# Side-chain swaps in a nanobody against a bacterial host attachment protein

Target, a bacterial host attachment protein: MKRKVGLWIDHRKALIVSITEGLEEIKSIPSDVEKRVRFSGEAQKNLEEDIRERRFMNQLNIYYNKVISLIQDAETIFIVGPGEAKIELKKHLEKKKQIGQVIEIGTADKMTENQFAAKVREYFSK

Starting nanobody, numbered sequentially rather than by an antibody scheme: EVQLVESGGGVVQPGRSLRLSCAASGFPIRKRSMHWVRQAPGKGLEWIGNINLLAITNYNPSLKSLVTISRDDSTNTLYLQMNSLRAEDTAIYYCARESESATDPRDIGGLDYWGKGTLVTVSS

Every structure and binding outcome here is a computed prediction, with no measurement behind it.

## 1. P105K

Would you expect P105K to destabilise the complex?

Yes, the complex is likely much less stable. In the starting design, our first parent sequence, P105 of the binder's CDR3 loop rests against target T107. The lysine variant has no reliable modelled pose, so the contacts cannot tell us why it fares so poorly here. The swap is dropped.

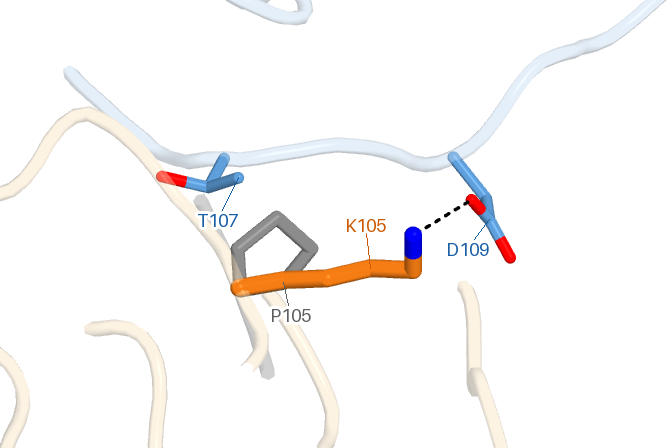
P105K beside target T107 and D109, with the old side chain gray, the new one orange and target residues blue. In every panel, a dashed line is a polar contact in that particular model; some don't hold up in repeat predictions, and the text doesn't count them.

## 2. E98K and T103P

Would E98K with T103P disrupt binding?

Yes, predicted binding is severely disrupted, and neither swap is kept. In CDR3, E98 hydrogen-bonds to both the backbone and side chain of target T107, while T103 lies against target G83 and E84. The variant cannot be placed with confidence. Lysine's side chain cannot accept hydrogen bonds and proline restricts the backbone, so either could be responsible.

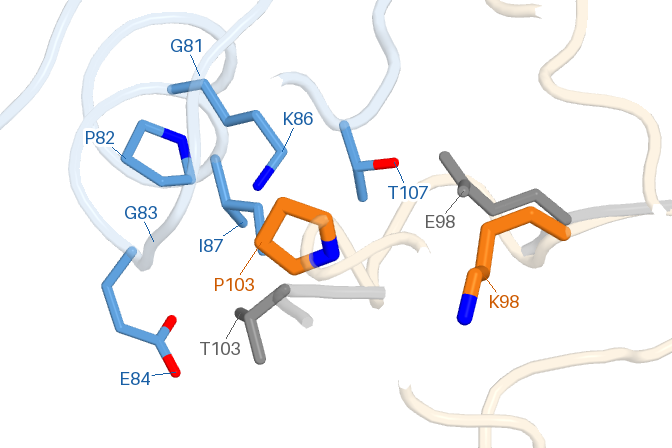
E98K and T103P laid onto the parent's pose, near target G83, E84 and T107.

## 3. T103Y

Before I order T103Y, does it hurt binding?

Yes, binding is expected to suffer badly, so threonine stays. Binder T103 fits against target G83 and E84, where a loop meets a helix. Tyrosine yields no dependable pose, perhaps because its ring is too bulky for so close an approach.

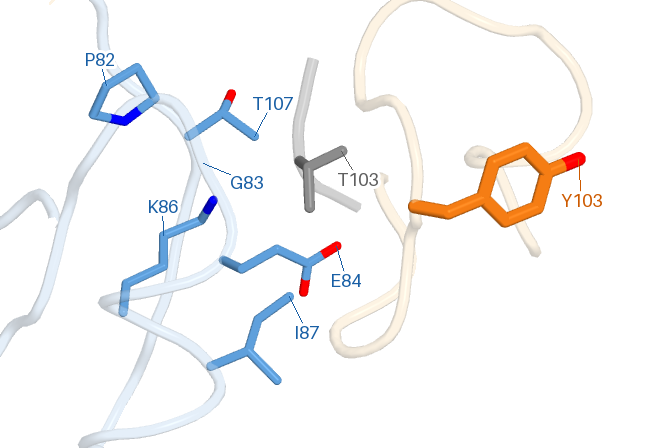
T103Y overlaid on the parent's pose, near target G83, E84 and K86.

## 4. T103Y and P105N

Should I prioritize the variant with T103Y and P105N?

No, set it aside; predicted binding falls steeply. It replaces CDR3 side chains that meet target G83, E84 and T107, and no clear bound arrangement emerges. T103Y is already damaging alone, so we learn only that asparagine at 105 does not rescue it.

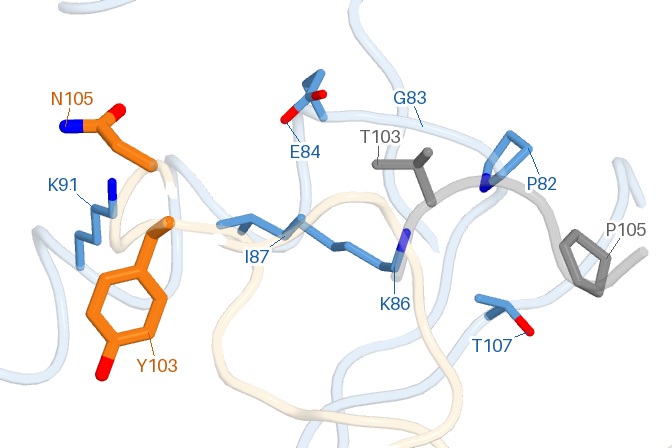
T103Y and P105N on the parent's pose, near target G83, E84 and T107.

## 5. S33M and L54V

Is the variant with S33M and L54V a stronger or weaker binder than the parent sequence?

Much weaker, by prediction, and it is discarded. S33 in CDR1 only grazes target G106 and T107, whereas L54 in CDR2 nestles among target F78, V80, F116 and Y123. The variant's pose is uncertain. Valine may be too short for that hydrophobic patch, or methionine may crowd the target strand.

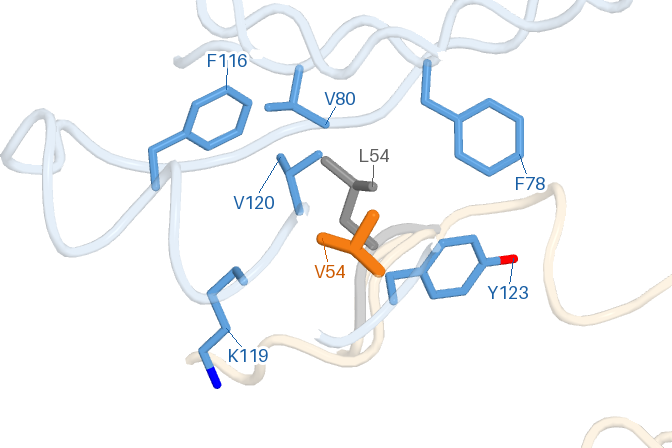
L54V on the parent's pose, among target F78, V80, F116 and Y123.

## 6. L53N

Would you expect L53N to destabilise the complex?

Yes, it is likely strongly destabilised, so leucine remains. L53 in CDR2 presses against target strand residues F78, E104 and I105. Asparagine is similar in size but polar, and its failure to give a convincing pose suggests that this spot needs a hydrophobic group.

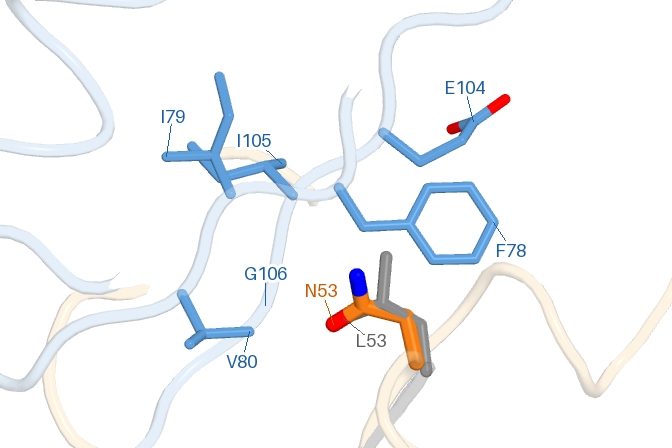
L53N on the parent's pose, facing target F78, E104 and I105.

## 7. L53W

Would L53W disrupt binding?

Yes, modelled binding is heavily disrupted, and the parent sequence stands. Tryptophan offers plenty of nonpolar surface to target F78 and I105, yet the variant has no well-defined placement. Hydrophobicity alone seems insufficient: the double ring probably exceeds the space that leucine fills.

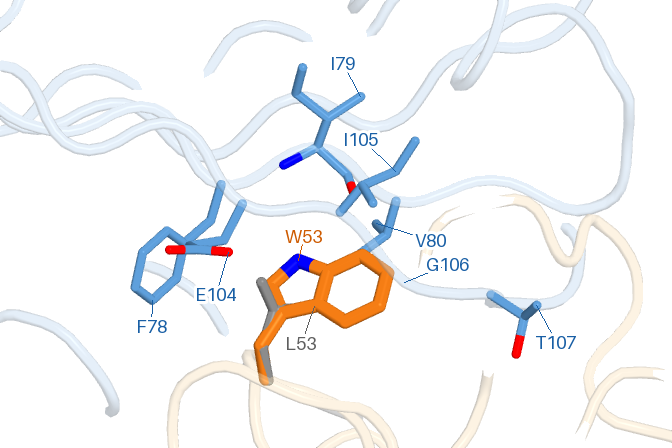
L53W on the parent's pose, beside target F78, V80 and I105.

## 8. L53D and S101G

Before L53D and S101G go on the order sheet, do they hurt binding?

Yes, predicted binding suffers greatly, and both are dropped. No trustworthy pose is found. Aspartate would put a negative charge beside the target's nonpolar F78 and acidic E104, a plausible problem given the other swaps at 53. S101 in CDR3 only brushes target I87, but a cost from glycine cannot be excluded.

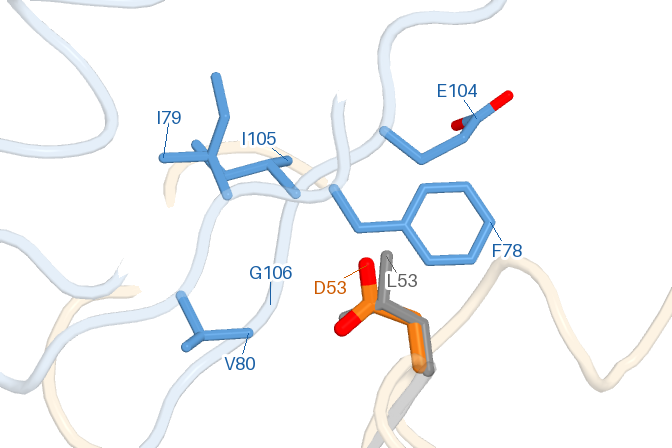
L53D on the parent's pose, near target F78, E104 and I105.

## 9. I56T

Should I prioritize I56T when choosing which binders to make?

Yes, predicted binding rises, and this variant becomes the parent sequence. I56 in CDR2 leans on target M111 and K119. Threonine keeps only a light touch on K119, while binder L54 gains contact with M111. A smaller, more polar residue may let the loop settle more favorably, though the contacts do not establish this.

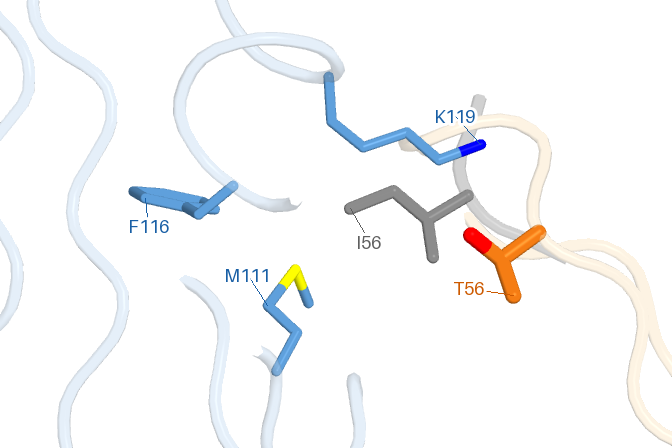
I56T with target M111, F116 and K119.

## 10. R30A

Is the R30A variant stronger or weaker than the parent sequence?

Neither; predicted binding is about on par, and the swap is not adopted. R30 in CDR1 skims target Y123 and K126, and alanine still skims Y123. Binder T56 gains a hydrogen bond to target K119 as binder L54 loses target M111. The arginine appears to contribute little.

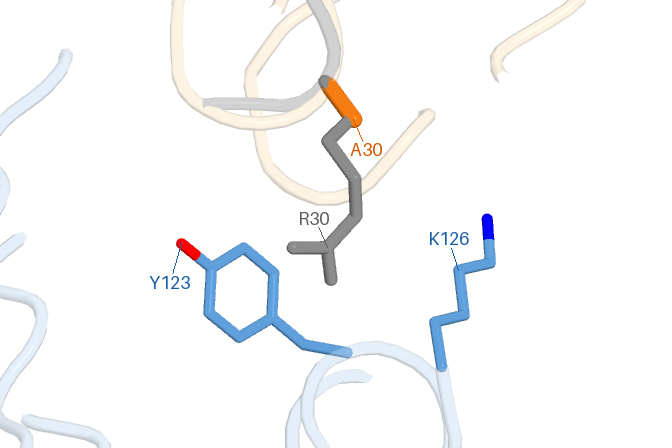
R30A near target Y123 and K126.

## 11. S33F

Would you expect S33F to destabilise the complex?

Yes, a large loss of stability is predicted, so the swap is rejected. Binder S33 sits just within reach of target G106 and T107, and phenylalanine leaves the pose unresolved. A faint contact need not mean spare room: the ring may obstruct the approach to the strand.

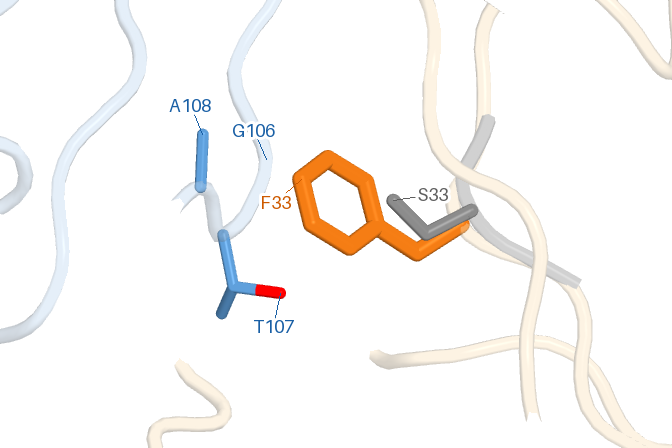
S33F on the parent's pose, facing target G106, T107 and A108.

## 12. N52D and T56I

Would N52D with T56I disrupt binding?

Yes, computed binding drops sharply, and neither is carried forward. N52 in CDR2 hydrogen-bonds to the backbone of target T107, but aspartate merely grazes T107 and A108, possibly because it lacks asparagine's donor group. The restored I56 rests on target K119, and binder framework residue D73 loses its salt bridge to target K126. Since T56I undoes an earlier gain, N52D cannot take all the blame.

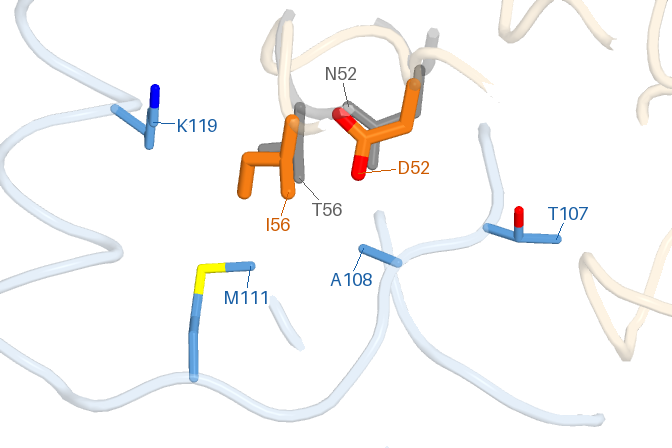
N52D and T56I with target T107, A108, M111 and K119.

## 13. T103N and P105G

Before I order T103N with P105G, does the pair hurt binding?

No, it is predicted to be essentially neutral, and the parent sequence is retained. Binder N103 stays against target G83 and E84, adding a hydrogen bond to the E84 backbone and another from its own backbone to target K86. Binder G105 hardly reaches target T107. Elsewhere, binder R106 gains a salt bridge to target D109, while binder D73 loses its bridge to target K126. These gains and losses may cancel.

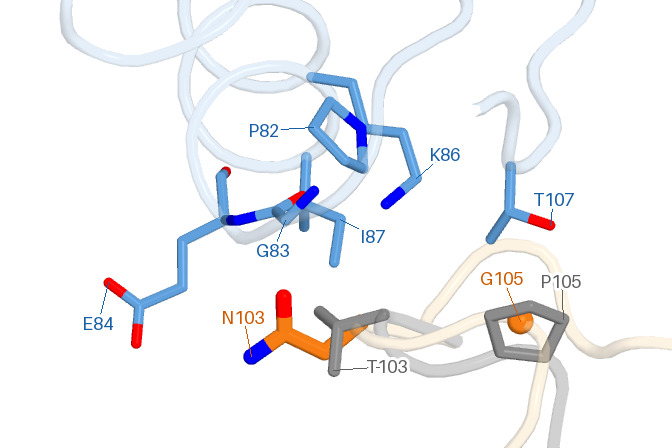
T103N and P105G with target G83, E84, K86 and T107.

## 14. S33G and P105K

Should I prioritize the variant with S33G and P105K?

Yes, predicted binding rises, making this the new parent sequence. Binder G33 gives up serine's faint contacts with target G106 and T107. Binder K105 trades proline's contact with T107 for packing and a salt bridge with target D109. Binder T103 also gains contact with target I87 and a backbone hydrogen bond to target K86.

P105K alone is strongly unfavorable in the starting design, so context matters. Glycine may make room for CDR3 to adjust, but S33G is never tested alone, and T56 is now present too.

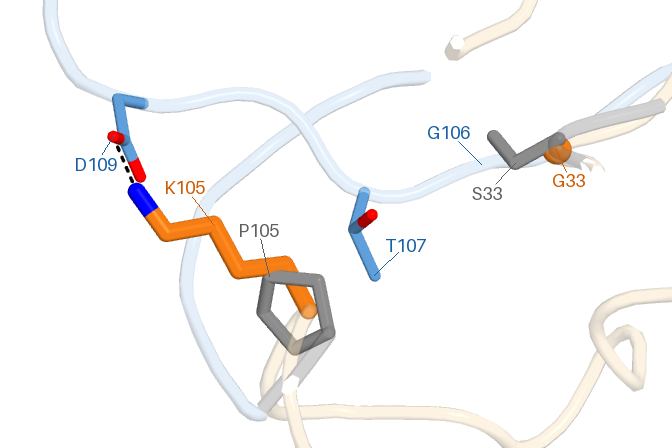
S33G and P105K with target G106, T107 and D109.

## 15. K31L and L53V

Is the variant with K31L and L53V stronger or weaker than the parent sequence?

Far weaker in the prediction, so it is not kept. K31 in CDR1 forms a salt bridge with target E104, and binder L53 now meets target F78, V80, I105 and Y123. The variant lacks a credible pose. Leucine cannot supply the charge and valine has less reach, so either swap could matter.

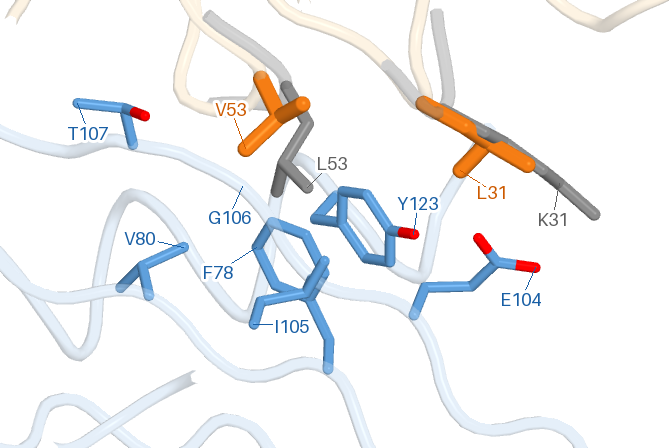
K31L and L53V with target F78, V80, E104, I105 and Y123.

## 16. K31R and L54Q

Would you expect K31R with L54Q to destabilise the complex?

Yes, it is likely greatly destabilised, and the parent sequence stands. Binder L54 lies against target F78, F116 and K119, with a backbone hydrogen bond to K119. Arginine preserves the charge facing target E104, so polar glutamine in an aromatic patch is the likelier culprit. With paired swaps and no reliable pose, that remains an inference.

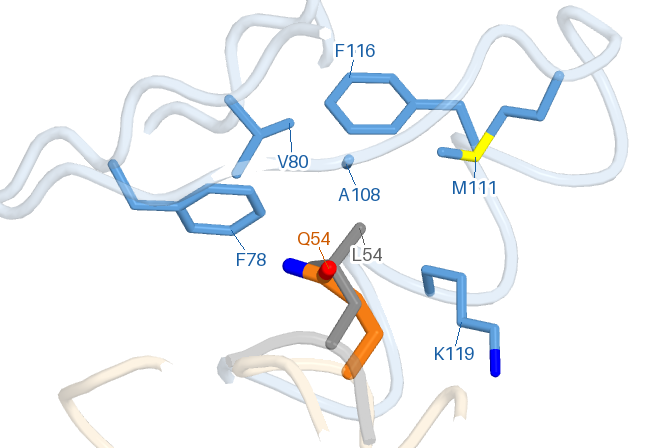
L54Q on the parent's pose, among target F78, F116 and K119.

## Which design comes out best?

The best design carries S33G, I56T and P105K, and is predicted to bind far better than the start, with a confidently modelled interface: EVQLVESGGGVVQPGRSLRLSCAASGFPIRKRGMHWVRQAPGKGLEWIGNINLLATTNYNPSLKSLVTISRDDSTNTLYLQMNSLRAEDTAIYYCARESESATDKRDIGGLDYWGKGTLVTVSS

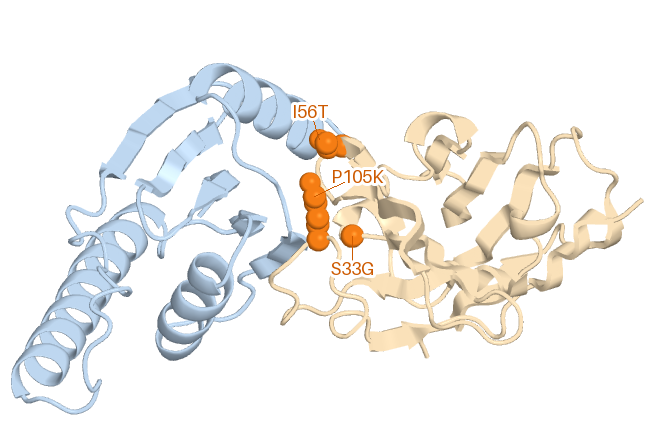
The final complex, with the target pale blue, the binder pale orange and side chains that differ from the start as orange spheres.

## What does this target want from a binder?

The predictions favor leucines at binder positions 53 and 54, covering the target's hydrophobic patch of F78, V80, F116 and Y123. Beside it, they favor hydrogen-bonding partners for target T107, supplied by binder N52 and E98. Complementary charges surround this core: binder K31, D73, E100 and K105 pair with target E104, K126, K90 and D109, respectively. Many of these preferences rest on modelled contacts or paired swaps, and lysine at 105 is favored only in the variant that also has G33 and T56.

Compact side chains fare best at the remaining sensitive positions: glycine or serine at 33, threonine over isoleucine at 56, and threonine or possibly asparagine at 103. The predictions argue against bulk at 33 or 103, against polar or oversized residues at 53 and, less certainly, against shortening either leucine or making 54 polar.